# Fitting a nanobody to a 2Fe-2S ferredoxin

How can a binder grip a surface where oily and charged groups lie side by side? This site on a 2Fe-2S ferredoxin, an electron carrier, mixes valines, leucines and prolines with acidic and basic residues. Covering the nonpolar ones can pay, but burying a charge without a partner is costly.

The target sequence: MPKIVILPHQDLCPDGAVLEANSGETILDAALRNGIEIEHACEKSCACTTCHCIVREGFDSLPESSEQEDDMLDKAWGLEPESRLSCQARVTDEDLVVEIPRYTINHAREH

The starting nanobody: QVQLVESGGGLVQAGGSLRLSCAASGSTSSIALMGWYRQAPGKERELVAAITVKFGVTYYADSVKGRFTISRDNAKNTVYLQMNSLKPEDTAVYYCAANDAANNAIYWGQGTQVTVSS

Everything said here about binding comes from computed structures, and none of it is measured. Numbering runs sequentially along each chain rather than by an antibody scheme. Each step mutates the working design, the best so far, and is judged against it. Mutations are always in the binder, whose recognition loops are CDR1, CDR2 and CDR3.

## The CDR2 face

Problem: Step 1 makes A50Q and F55Y in CDR2. How does the pair fare?

Solution: It comes out far behind in the prediction. Ala50 originally grazes the target's Pro8, while Phe55 lies against the target's Glu57, Asp95 and Val97. The variant has no reliable placement. Both mutations add size and polarity, and neither can be blamed alone.

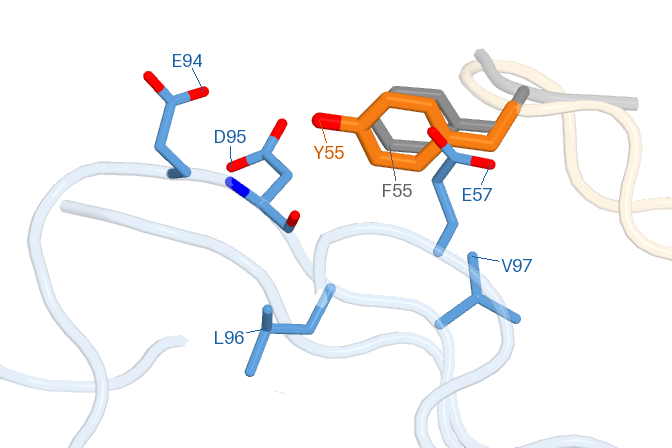
F55Y overlaid on the earlier pose near target Glu57, Asp95 and Val97, with the old side chain gray, the new orange and the target blue. Only one of the repeated predictions is pictured each time, with dashes for its possible hydrogen bonds; the discussion ignores those that don't recur across predictions.

Problem: Step 2 tries A50D. What does an acid do here?

Solution: Predicted binding is greatly reduced. Alanine's light touch on the target's Pro8 gives way to an uncertain binding mode. There may be little room here, and proline's ring offers a charge no partner.

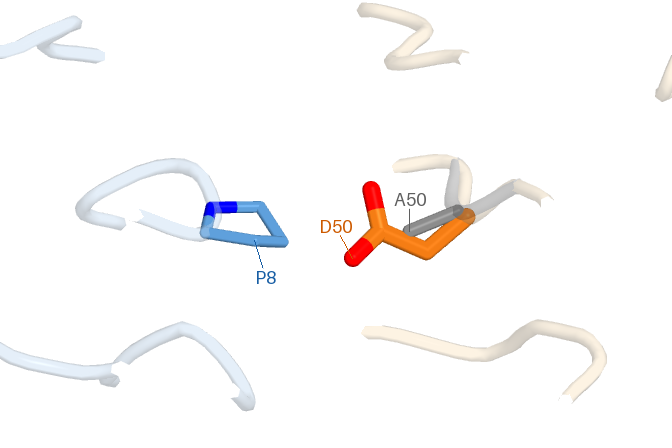
A50D overlaid on the earlier pose beside target Pro8.

Problem: What follows from V57S, further along CDR2, in step 3?

Solution: It is predicted to impair binding severely. The binder's Val57 nestles against the target's Leu7, Glu57 and Val97; with serine, no dependable complex emerges. A small hydroxyl group is probably a poor cover for this largely nonpolar patch.

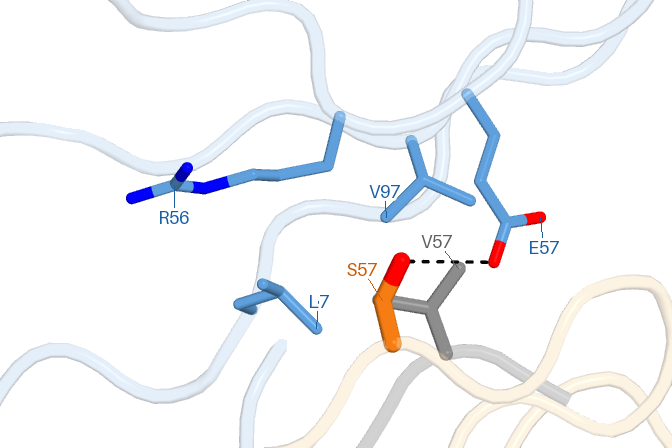
V57S with target Leu7, Glu57 and Val97.

## Around the three loops

Problem: Step 4 places N104R in CDR3. How is arginine received?

Solution: The variant falls far behind in the prediction. Asn104 only brushes the target's Val18, yet with arginine the binder cannot be placed with confidence. So faint a contact does not explain the loss.

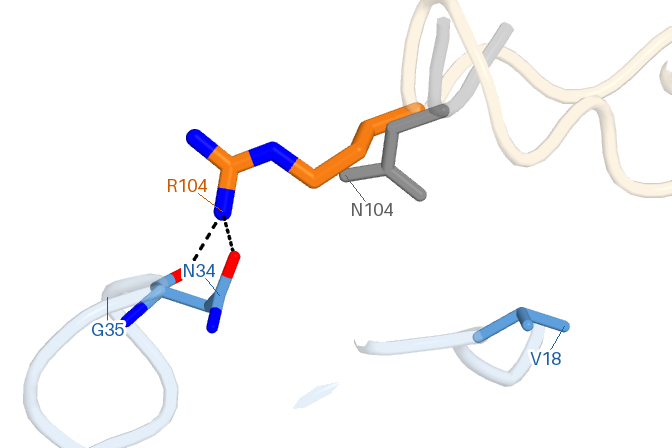
N104R with target Val18, Asn34 and Gly35.

Problem: In step 5, Y59F removes a hydroxyl from CDR2. Does it matter?

Solution: Predicted binding is improved, and Y59F enters the working design. Tyr59 rests on the target's Pro8; Phe59 also reaches the target's Leu7 and Glu99. Perhaps the ring settles more easily without a hydroxyl to accommodate.

Other contacts shift too. The binder's Ala50 now packs against Pro8, its Trp108 meets the target's Asp15, and its Tyr37 moves a hydrogen bond from Asp15's side chain to the backbone. The binder's Leu33 and Val57 release the target's Gly16 and Leu7, respectively.

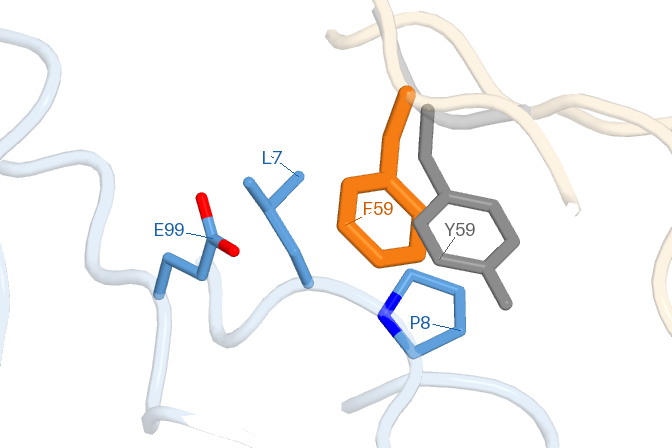
Y59F with target Leu7, Pro8 and Glu99.

Problem: Step 6 combines K54R in CDR2 with N99P in CDR3. What happens?

Solution: The pair is predicted to impair binding heavily. Lys54 forms a salt bridge with the target's Asp95, and Asn99 hydrogen-bonds to the backbone of the target's Asp15. The variant finds no convincing pose. Arginine keeps the charge while proline cannot donate a hydrogen bond, making N99P the likelier, though unproven, cause.

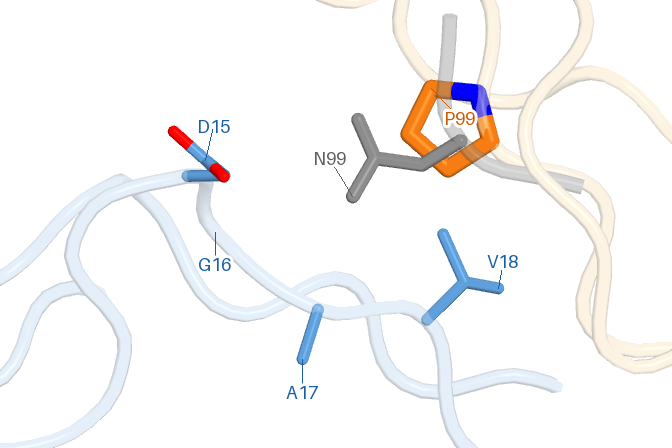
N99P with target Asp15, Gly16, Ala17 and Val18.

Problem: What does L33V do to CDR1 in step 7?

Solution: Predicted binding drops sharply. Leu33 leans on the target's Val5, whereas the valine variant has no trustworthy placement. Both are hydrophobic, so leucine's extra reach may be what counts.

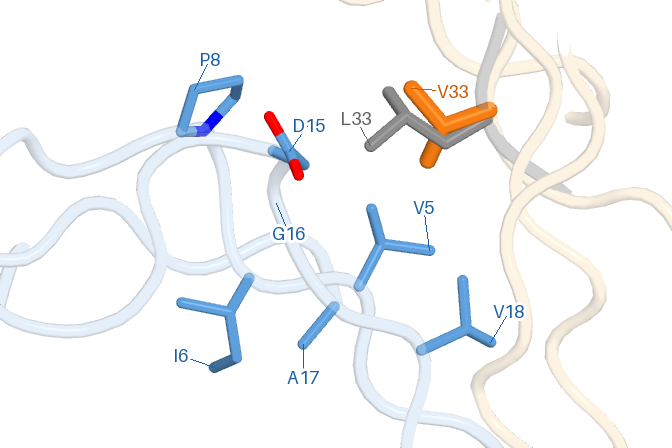
L33V overlaid on the earlier pose near target Val5, Gly16 and Val18.

Problem: Step 8 adds a charge to CDR3 with A102K. What is the effect?

Solution: Predicted binding is essentially unchanged, and the working design keeps alanine. Neither residue holds a lasting contact with the target, so the lysine probably stays in solvent.

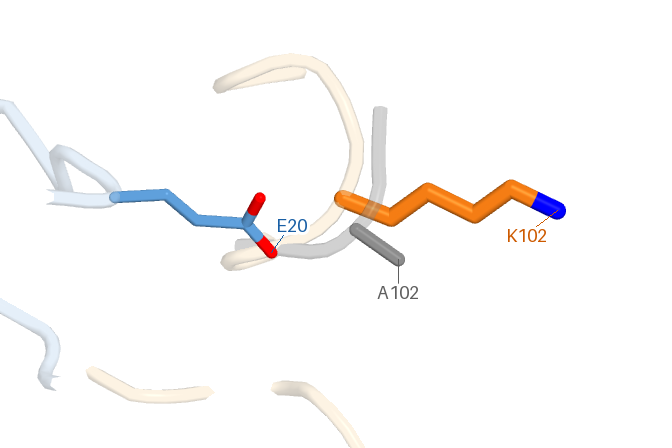
A102K with target Glu20.

## CDR2 and the base of CDR3

Problem: Step 9 trades a ring for a flexible chain with F55M. How does it compare?

Solution: It ends up far behind in the prediction. Phe55 covers the target's Glu57 and Asp95; Met55 keeps only Glu57. New hydrogen bonds reach Glu57 from Met55's backbone and the binder's Thr52, but the binder's Val57 loses the target's Val97, and its Phe59 loses Pro8. The added bonds apparently cannot repay the lost packing.

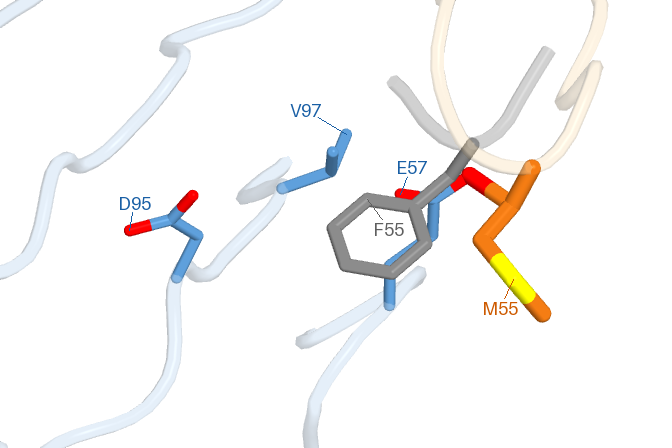
F55M with target Glu57, Asp95 and Val97.

Problem: How does a larger hydrophobic residue, A50I, fare in step 10?

Solution: Predicted binding is much reduced. Isoleucine touches the target's Pro8 as alanine does. The binder's Leu33 gains the target's Val18, and its Val57 gains Leu7 and Glu57. However, its Tyr37 loses the bond to Asp15's backbone, and its Phe59 leaves the target's Leu7 and Glu99. Every replacement tried for Ala50 is larger, which suggests crowding.

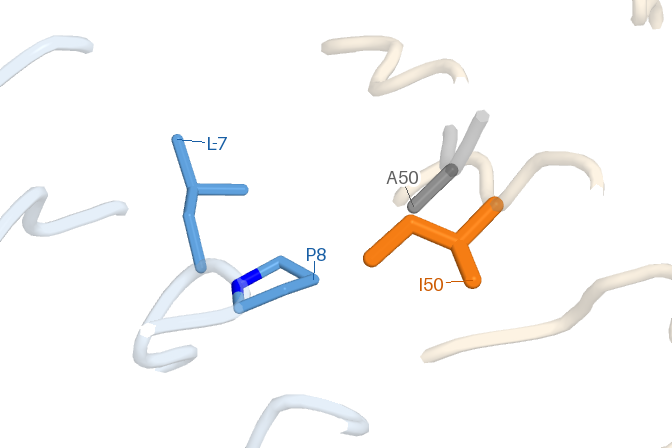
A50I with target Leu7 and Pro8.

Problem: Step 11 brings an aromatic ring into CDR3 with N99Y. What results?

Solution: A steep loss of binding is predicted. Asn99 hydrogen-bonds to the target's Asp15 backbone, and with tyrosine the complex becomes uncertain. The rigid ring probably cannot put a donor where the amide does.

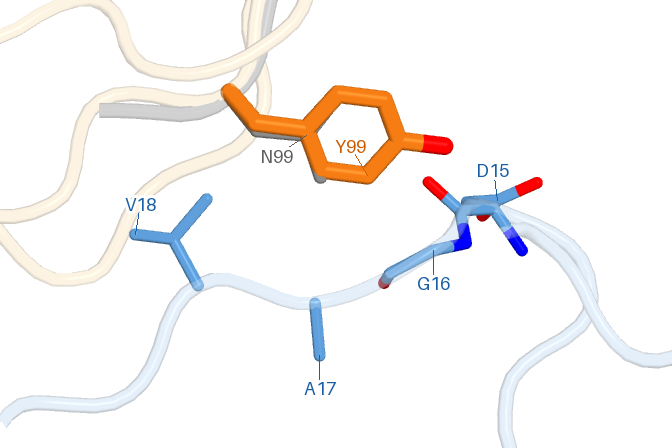
N99Y overlaid on the earlier pose near target Asp15, Gly16 and Val18.

Problem: Step 12 lengthens a polar CDR2 residue with T52Q. What does that do?

Solution: It is predicted to impair binding greatly. Thr52 sits against the target's Val5 and Val97, while the glutamine variant lacks a reliable pose. Threonine's compact, methyl-bearing shape plausibly suits these valines better than a long amide.

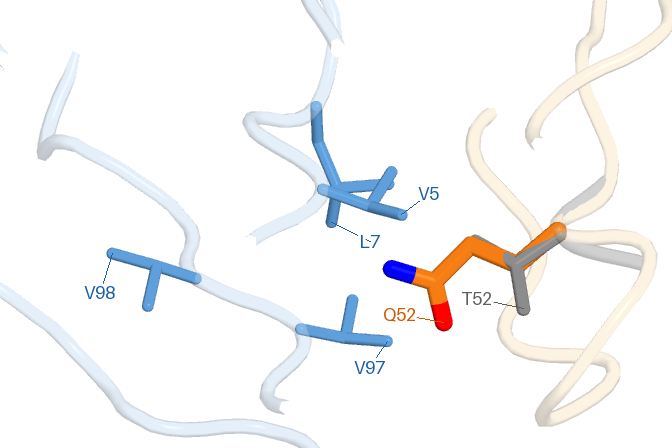
T52Q overlaid on the earlier pose near target Val5, Leu7 and Val97.

Problem: What about a different ring in CDR2, F55P, in step 13?

Solution: The variant comes out behind in the prediction, though by less than F55M. Pro55 retains the target's Glu57 but gives up Asp95, as methionine does. Phenylalanine's broad face seems better able to span both.

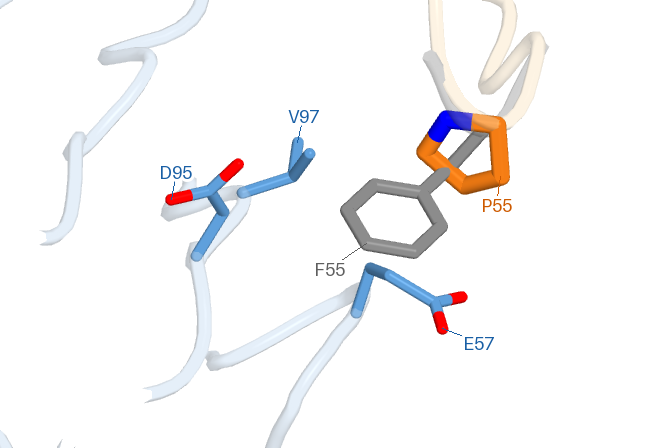
F55P with target Glu57, Asp95 and Val97.

## Along CDR3

Problem: Step 14 makes N99Q and A105P together. How does CDR3 respond?

Solution: The pair comes out ahead in the prediction, and both join the working design. Gln99 preserves asparagine's hydrogen bond to the target's Asp15 backbone. Like alanine, Pro105 makes no persistent target contact, though it may stiffen the loop. Credit cannot be divided between them.

Several shifts from step 5 reverse. The binder's Tyr37 returns to Asp15's side chain, its Leu33 regains Gly16, and its Val57 regains Leu7, while its Ala50 eases off Pro8 and its Phe59 leaves Leu7.

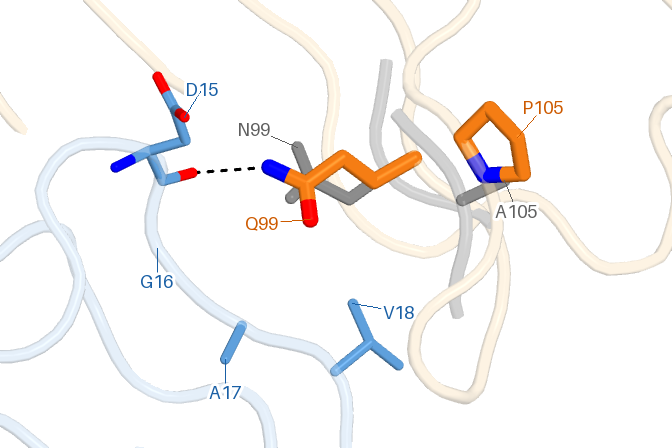
N99Q and A105P with target Asp15, Gly16, Ala17 and Val18.

Problem: Step 15 swaps one small polar residue for another with N103T. Is there a difference?

Solution: It is predicted to improve binding, and the working design takes it up. Asparagine and threonine both merely skim the target's Asn34, so the contacts leave the gain unexplained.

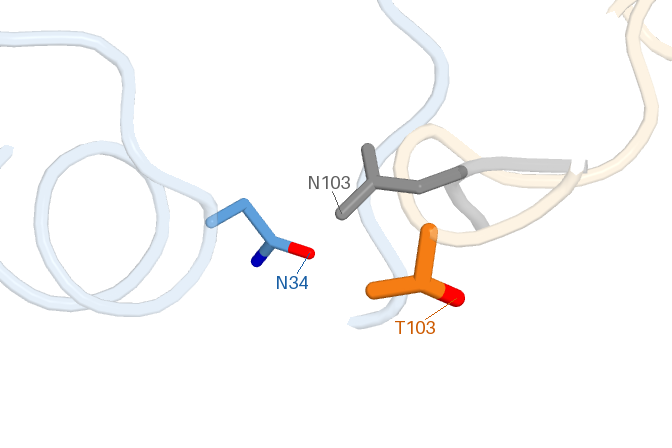
N103T with target Asn34.

## CDR1 and the tip of CDR2

Problem: What does added bulk in CDR1, A32W, do in step 16?

Solution: Predicted binding is strongly reduced. Ala32 fits against the target's Val18, but tryptophan leaves the binder without a credible placement. The indole ring is probably too large for the space.

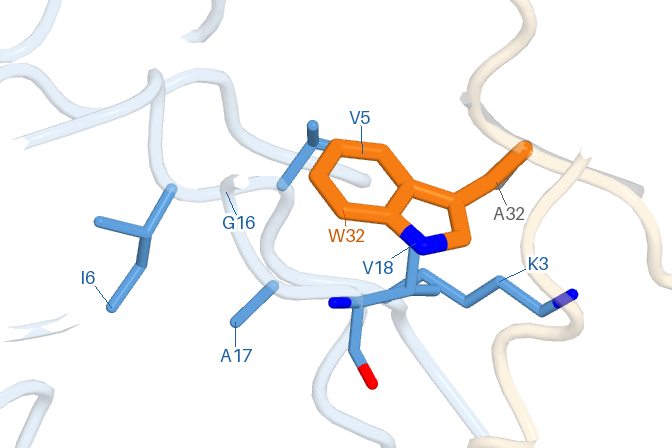
A32W overlaid on the earlier pose near target Lys3, Val5 and Val18.

Problem: Step 17 exchanges charge for a ring in CDR2 with K54F. What follows?

Solution: This variant lands far behind in the prediction. Lys54 both packs against the target's Asp95 and forms a salt bridge with it; Phe54 holds no stable contact. The binder shifts, its Ser30 losing a backbone hydrogen bond to the target's Lys3 and its Leu33 leaving Val5. The charge pair appears to anchor the pose.

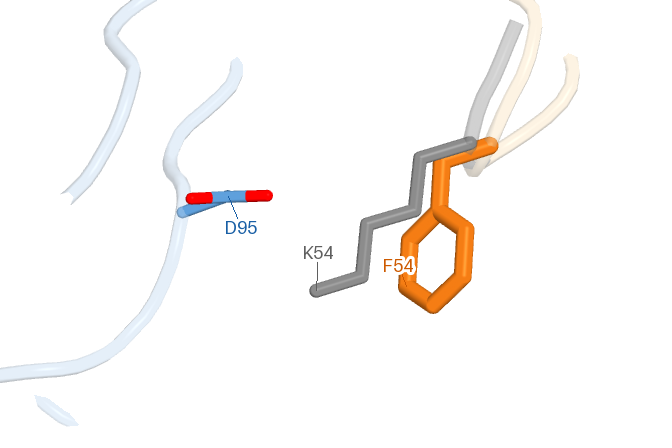
K54F with target Asp95.

Problem: In step 18, how does CDR1 take L33P?

Solution: It is predicted to impair binding badly. Leu33 spans the target's Val5 and Gly16, and proline yields no well-defined complex. Like valine, it has less reach than leucine, and it may also distort the backbone.

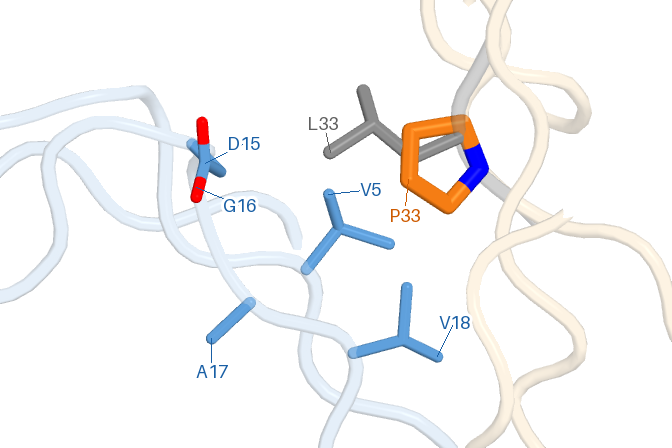
L33P overlaid on the earlier pose near target Val5, Gly16 and Val18.

## What the ferredoxin surface asks for

The best design carries Y59F, N99Q, N103T and A105P. It comes out far ahead of the start in the prediction, with a confidently modelled interface.

Its sequence: QVQLVESGGGLVQAGGSLRLSCAASGSTSSIALMGWYRQAPGKERELVAAITVKFGVTFYADSVKGRFTISRDNAKNTVYLQMNSLKPEDTAVYYCAAQDAATNPIYWGQGTQVTVSS

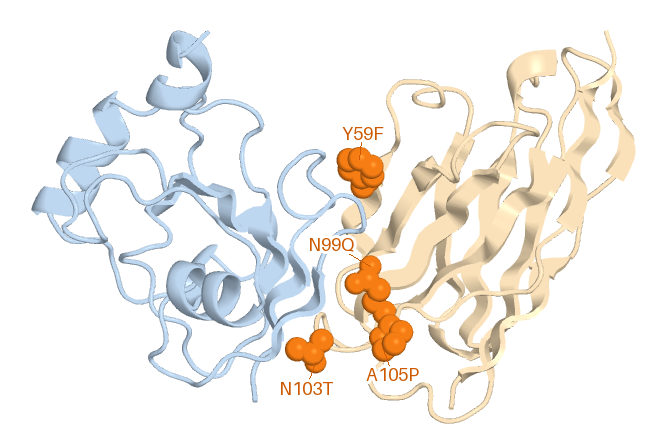
The final complex, with the target pale blue, the binder pale orange and side chains that differ from the start as orange spheres.

The predictions favor closely fitted, mostly nonpolar cover for the target's Val5, Leu7, Pro8, Val18 and Val97. The binder supplies it with a small Ala32, a longer Leu33, compact Thr52 and Val57, framework Leu47, and phenylalanines at 55 and 59, while position 50 stays small.

They also favor polar anchors around that cover: the binder's positive Lys54 for the target's Asp95, and an amide at binder position 99 for the Asp15 backbone. The binder's Tyr37 and Ile106 also engage Asp15, and the backbones of its Ser30 and Ala102 hydrogen-bond to the target's Lys3 and Val18, though these contacts are not tested in isolation. Thr103 is preferred for unclear reasons, and Pro105 is supported only alongside Gln99.

In the binder, the predictions argue against extra bulk at 32, 50 and 52, shorter residues at 33, serine at 57, losing the aromatic ring at 55 or the charge at 54, tyrosine at 99 and arginine at 104.